A binder for this site on the bacterial transcriptional regulator MraZ had to cover a stretch of leucines and aromatic rings while also satisfying the charged and polar groups around them. Burying the first kind of surface is generally favorable, but taking water from the second is costly unless the binder supplies new partners.

Target sequence: MFMGEYLHTIDGKGRLIVPARFREALGERFIATKGLDHCLFVYPLDEWKVLEEKLRALPFTQPEARAFVRFFFSGATECELDKQGRILLPANLREYAQLDKDAVLVGVSSRVEIWSQALWADYSRQAEDAYASAAESLVNLGI

The starting design was a 64-residue minibinder that met the target with two helices: DSDEEFARRIIAPMQSILSKASRFARRLLREGDEDSREVARVALEIATRWVEDLRRALIARLAQ

This is the structural model for those sequences.
């Protein structure tokens, strides 16, 4: 289980320290991919497998399914820790997440999320505006 | 307060995920065919899992 917020910097080669508390649960190899709202999702391999199985079961004839799978898997990169506990974030993932220097790693139970510090700071303001709308949408769907 | 800021930052993505999943599912359910309904169902399942992870993280932080 991943928990906590950790602020670290990305070095000139695109490397980011993974907090020691996350390293054991991530293992030596894990998956980074595009998350929602311009963050990155980072999964241990066993958690990645669960998601992969659900996506593989989607009907390939459905264009929306193909577009979603292409978006999610095309950014997926297997990562590993170096001797100093750092990961190399590929340039395409850094560009998607708008990562330059300051990054926040956030433990979110079964995954880790990586955010630019600026985007993380701004995020709560947008959510307050959307709160009532999201609740209404769920009621309308019967969920 | 640090805990309050964390809670707001966790609630924001929960709302965003649900809103996006709802709009996506509604569009697909309008198509009316079985494949579109299956895609909508899986999208909602994934969204629910992502929201549950955020909920657990929030509860764990507040229990400290």

All structures and outcomes here were computed predictions, and none was tested by experiment.

The first variant changed D to Q at position 53 on binder helix 2, where the aspartate lay against target S109, hydrogen-bonded to S110 and formed a salt bridge with R111. Predicted affinity fell relative to the starting design, and the binder could not be placed reliably. Glutamine can hydrogen-bond, but it is longer and neutral, so it probably served the arginine poorly.

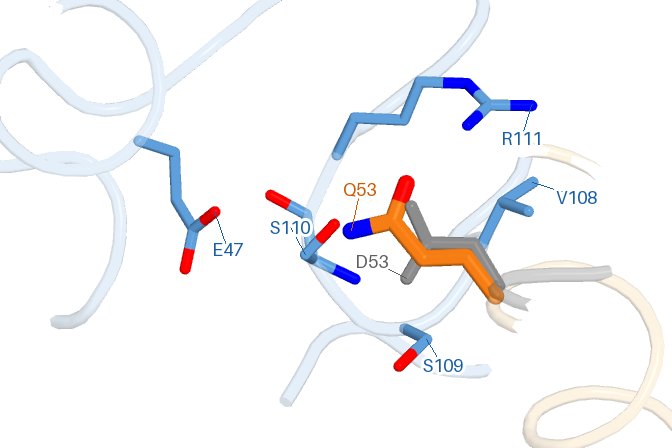
D to Q at position 53, overlaid on the earlier pose near target S109, S110 and R111, with the old side chain gray, the new one orange and target residues blue. Only one of the repeated predictions is pictured each time, with dashes for its possible hydrogen bonds; the text goes by what most predictions agree on, which may be fewer bonds.

The next variant combined I to V at position 17 with S to T at position 22. Binder I17 touched target L36, while S22 had no steady partner. The pair underperformed the starting design in the prediction and left the pose uncertain. A shorter side chain may have covered L36 less well, though a β-branched threonine could also have strained the helix.

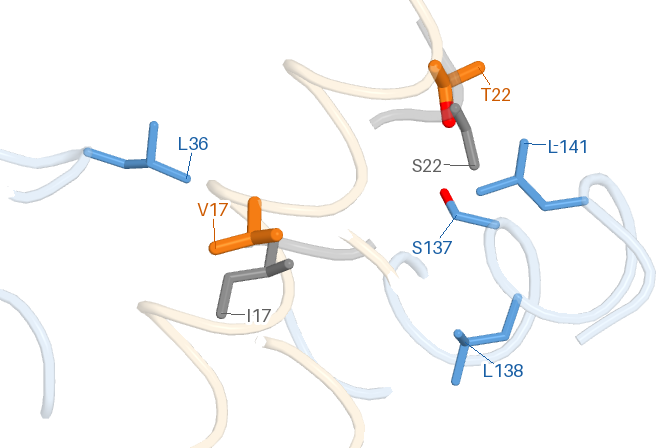
I to V at position 17 and S to T at position 22, with target L36, S137, L138 and L141.

Changing D to L at position 53 again replaced the partner of target S110 and R111. A binder carrying it was expected to lose affinity. No dependable pose emerged, plausibly because leucine offered these polar groups neither a charge nor a side-chain hydrogen bond.

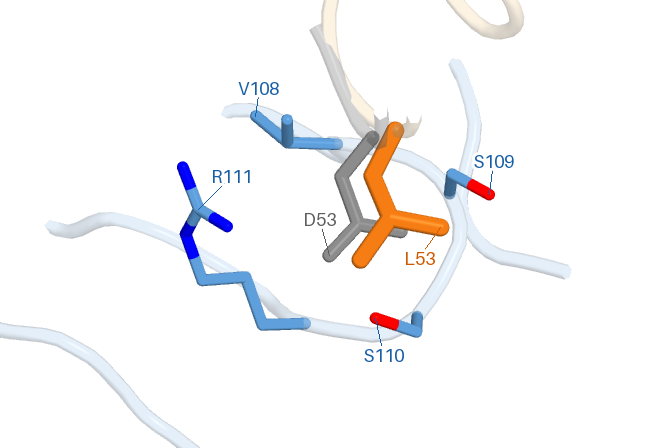
D to L at position 53, overlaid on the earlier pose near target S109, S110 and R111.

D to P at position 35 came with D to G at position 53. Binder D35 rested on target P59 and hydrogen-bonded to T61, while D53 paired with target R111. With both substitutions, predicted affinity fell. The placement was unresolved, and either change could have been responsible, since each removed a carboxylate and altered backbone flexibility.

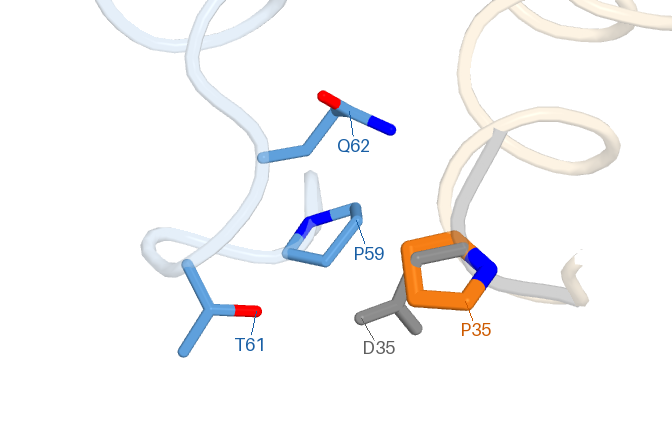
D to P at position 35, overlaid on the earlier pose near target P59, T61 and Q62.

On helix 1, E to R at position 5 was paired with A to G at position 12. Binder E5 had no steady contact, and A12 sat against target Y123 and A127. The modelled complex bound more tightly, and this became the best design so far. Binder R5 found no partner and G12 only grazed the alanine's neighbors, but the W50 backbone gained a hydrogen bond to target R111, and D53 settled against target S110. Losing the methyl may have let the binder reseat, although neither substitution was tested alone.

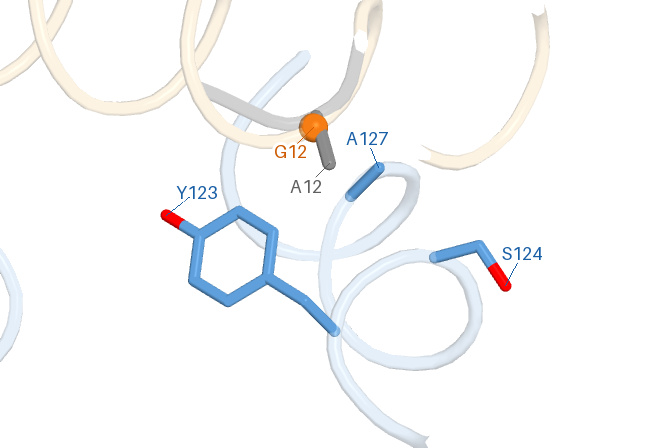
A to G at position 12, with target Y123, S124 and A127.

On that background, Q to R at position 15 replaced a glutamine touching target A130. Predicted affinity stayed about level, and the substitution was not kept. The arginine brushed target A130 and S133 while binder I11 picked up target A134, perhaps an even exchange.

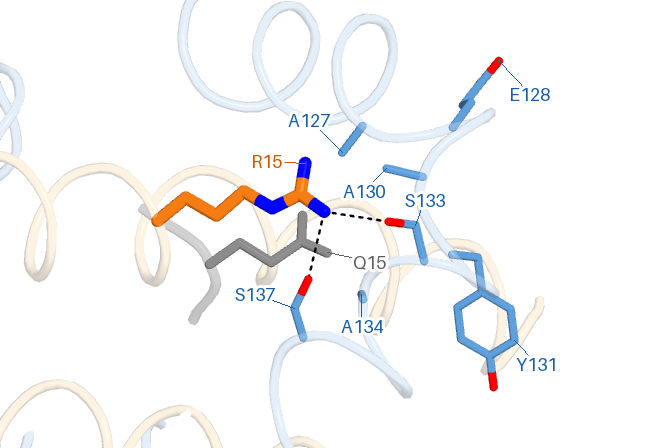
Q to R at position 15, with target A130, S133 and A134.

L to N at position 54 altered the helix 2 residue lying against target V108. In the prediction it underperformed the best design so far by a wide margin, with no reliable pose. A small polar amide was probably a poor cover for the valine, and asparagine also favors helices less than leucine does.

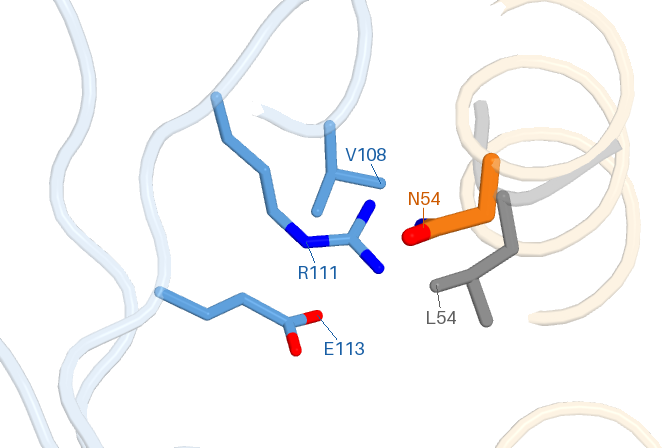
L to N at position 54, overlaid on the earlier pose near target V108, R111 and E113.

Another variant joined S to P at position 36 with R to K at position 49. The serine hydrogen-bonded to target Q62, and the arginine formed a salt bridge with target E47. A binder carrying both was expected to lose much of its affinity, and its pose was undetermined. Proline removed a hydroxyl and may have distorted helix 2, while lysine kept the charge with less reach. Their effects could not be separated.

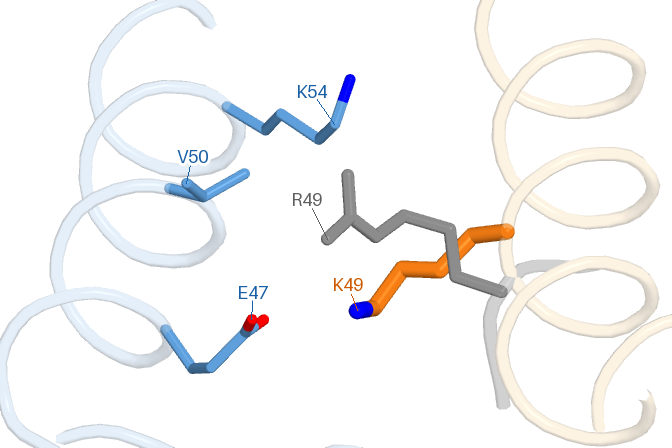
R to K at position 49, overlaid on the earlier pose near target E47, V50 and K54.

F to L at position 6 replaced a ring that lay on target E5 and V106. With leucine there, computed affinity fell steeply, and no trustworthy pose remained. Hydrophobicity alone seemed insufficient, suggesting that the ring's size and flat face mattered.

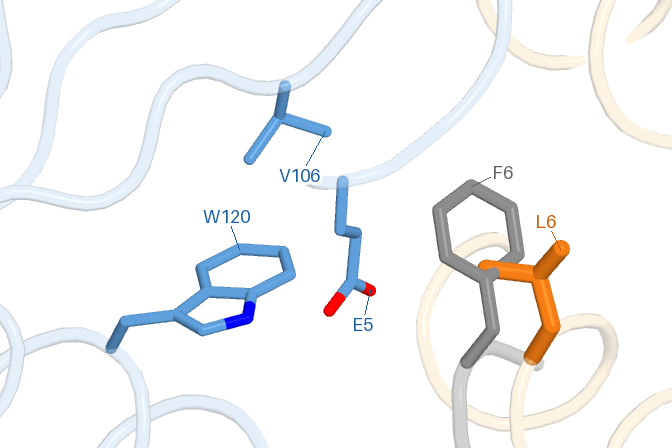
F to L at position 6, with target E5, V106 and W120.

G to A at position 12 was tried with R to D at position 26. The glycine skimmed target Y123 and A127, and the arginine had no steady contact. The modelled complex bound less tightly than the best design so far. Alanine regained its packing and binder Q15 hydrogen-bonded to target S137, but the bonds from binder D35 to target T61 and from the binder's W50 backbone to target R111 disappeared. The latter had now come and gone with glycine, which fitted the reseating idea, though D26 may also have contributed.

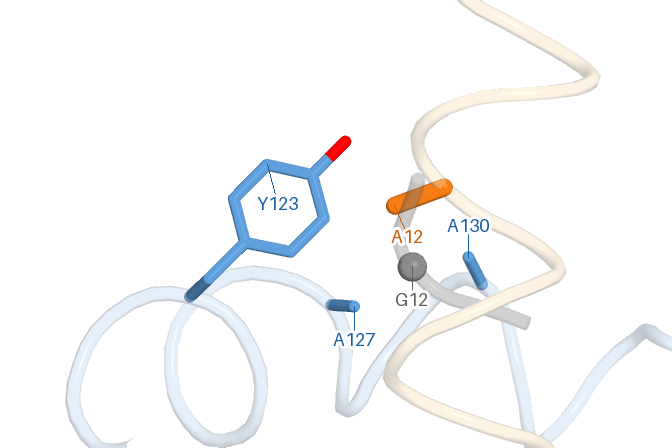
G to A at position 12, with target Y123, A127 and A130.

R to H at position 26 changed that unpartnered arginine alone. Predicted affinity stayed roughly level, and arginine was retained. Histidine made no steady contact either, which likely explained the tolerance.

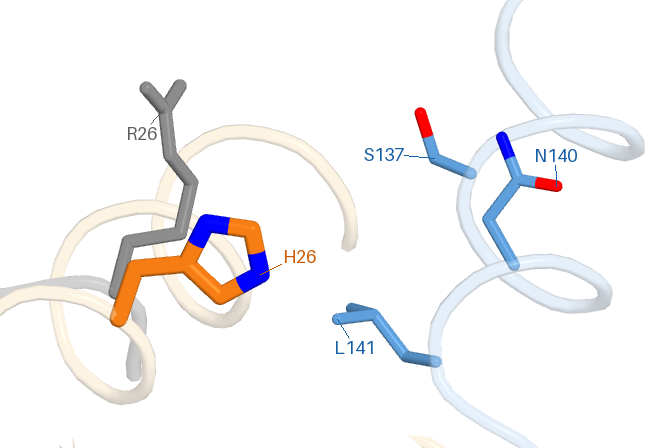
R to H at position 26, with target S137, N140 and L141.

E to K at position 31 reversed a charge at the end of helix 1, where the glutamate had no lasting target contact. The variant outperformed the best design so far in the prediction and was carried forward. Lysine formed a salt bridge with target E64, probably turning a nearby like charge into an attraction.

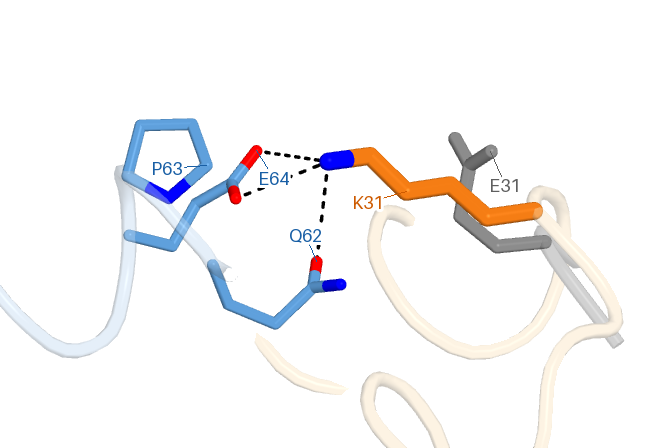
E to K at position 31, with target Q62, P63 and E64.

E to L at position 45 replaced the helix 2 glutamate that formed a salt bridge with target K54. A binder carrying it was expected to bind far more weakly. Its placement was uncertain, but leucine presumably left the lysine without a countercharge.

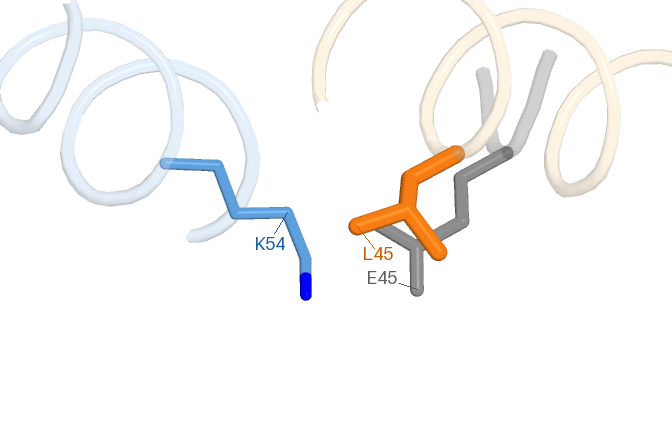
E to L at position 45, with target K54.

R to M at position 8 accompanied K to A at position 20. Binder R8 lightly touched target S124 and A127, and K20 formed a salt bridge with target D37. With these substitutions, predicted affinity fell. Methionine lay against target E128 and Y131, whereas alanine had no steady contact. The lost ion pair may have outweighed the new packing, though neither change was isolated.

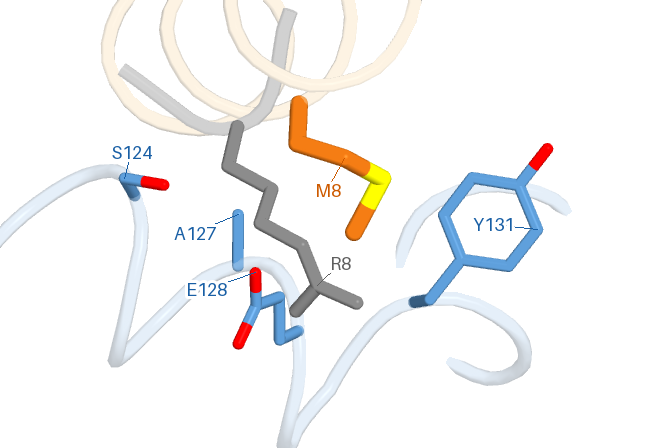
R to M at position 8, with target S124, A127, E128 and Y131.

R to H at position 27 replaced an arginine that only just reached target E64. The modelled complex bound about as tightly as the best design so far, which stayed in place. Histidine leaned on E64 and hydrogen-bonded to it, but binder I46 lost target L55, possibly cancelling the gain.

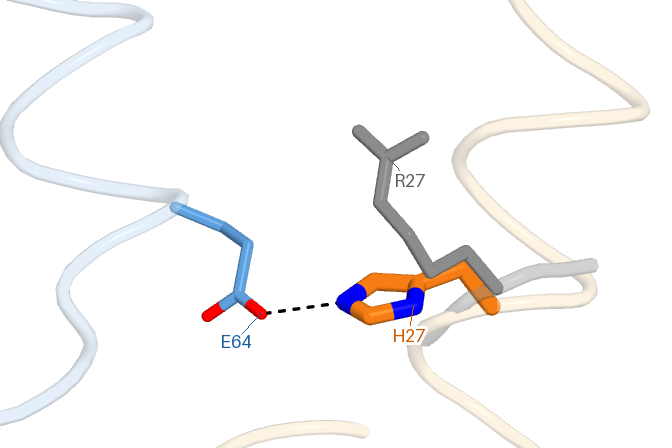
R to H at position 27, with target E64.

P to H at position 13 replaced a proline within helix 1 that rested on target W115 and Y123. Predicted affinity rose, and the variant became the best design so far. Histidine kept both aromatic contacts and hydrogen-bonded to target D37 and E113, although binder D53 lost touch with target V108. A flat ring with polar nitrogens likely suited this aromatic and acidic pocket, and removing proline may also have eased the helix.

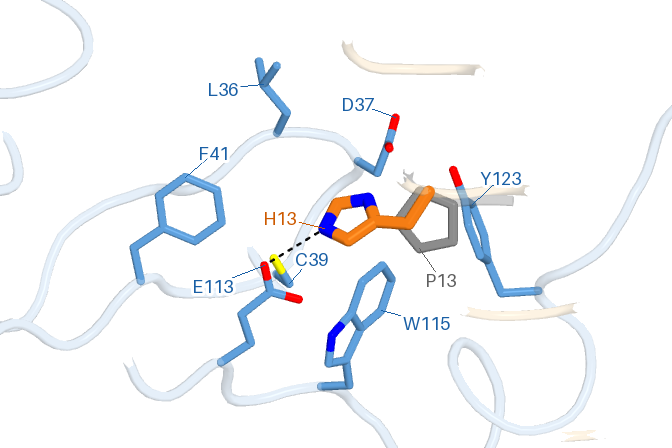
P to H at position 13, with target D37, E113, W115 and Y123.

Q to R at position 15 returned on this new background, where the glutamine touched target A130 and A134 and hydrogen-bonded to the Y131 backbone. In the prediction it roughly matched the best design so far and was not kept. Arginine held only A134, and binder I46 lost target L55. The contacts did not explain why this cost so little.

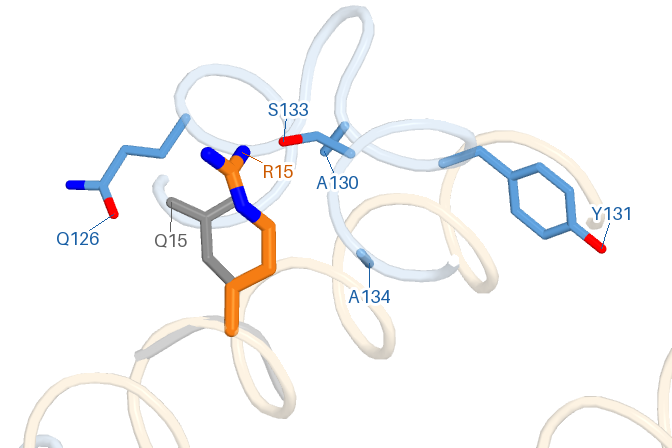
Q to R at position 15, with target A130, Y131 and A134.

F to L at position 6 was then combined with I to V at position 46. The phenylalanine touched target E5, V106 and W120, and the isoleucine touched target L51, L55 and F68. A binder carrying both was expected to suffer a large drop in affinity. Leucine kept only E5, valine lost L55, and binder R61 lost its salt bridge with target E5. Binder R8 gained a salt bridge with target E128 and packing on E128 and Y131, apparently too little to compensate. Since the position 6 substitution had been very costly alone, the valine's share was unclear.

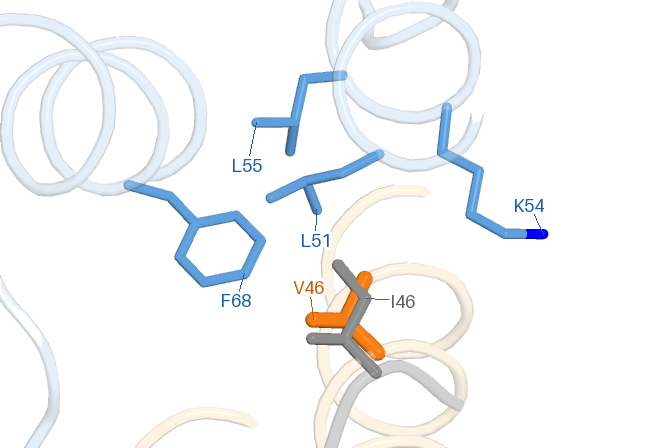
I to V at position 46, with target L51, L55 and F68.

The best design overall carried E to R at position 5, A to G at position 12, P to H at position 13 and E to K at position 31. It was predicted to bind far better than the starting design, with a confidently modelled interface.

Final sequence: DSDERFARRIIGHMQSILSKASRFARRLLRKGDEDSREVARVALEIATRWVEDLRRALIARLAQ

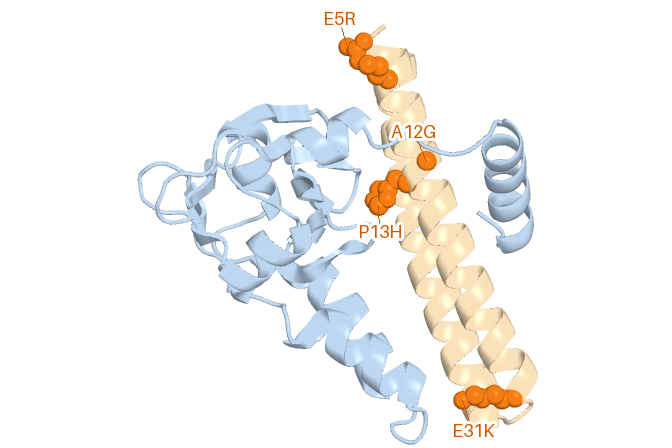
The final complex, with the target pale blue, the binder pale orange and side chains that differ from the start as orange spheres.

Overall, the predictions favored a hydrophobic face bordered by matched charges. On binder helix 1, that meant an aromatic ring at position 6 against target V106 and W120, histidine at 13 for target D37 and E113, and lysine at 31 for target E64. Binder G12, I17 and K20 were also favored, but only on evidence from paired substitutions. On helix 2, the predictions favored leucine at 54 on target V108, glutamate at 45 for target K54 and aspartate at 53 for target S110 and R111. Binder V39, I46 and W50 covered much of the target's nonpolar surface, though none was varied alone. Positions 15, 26 and 27 tolerated the single substitutions tried. The changes to avoid were shrinking F6, making L54 polar and neutralizing the binder's salt-bridging residues.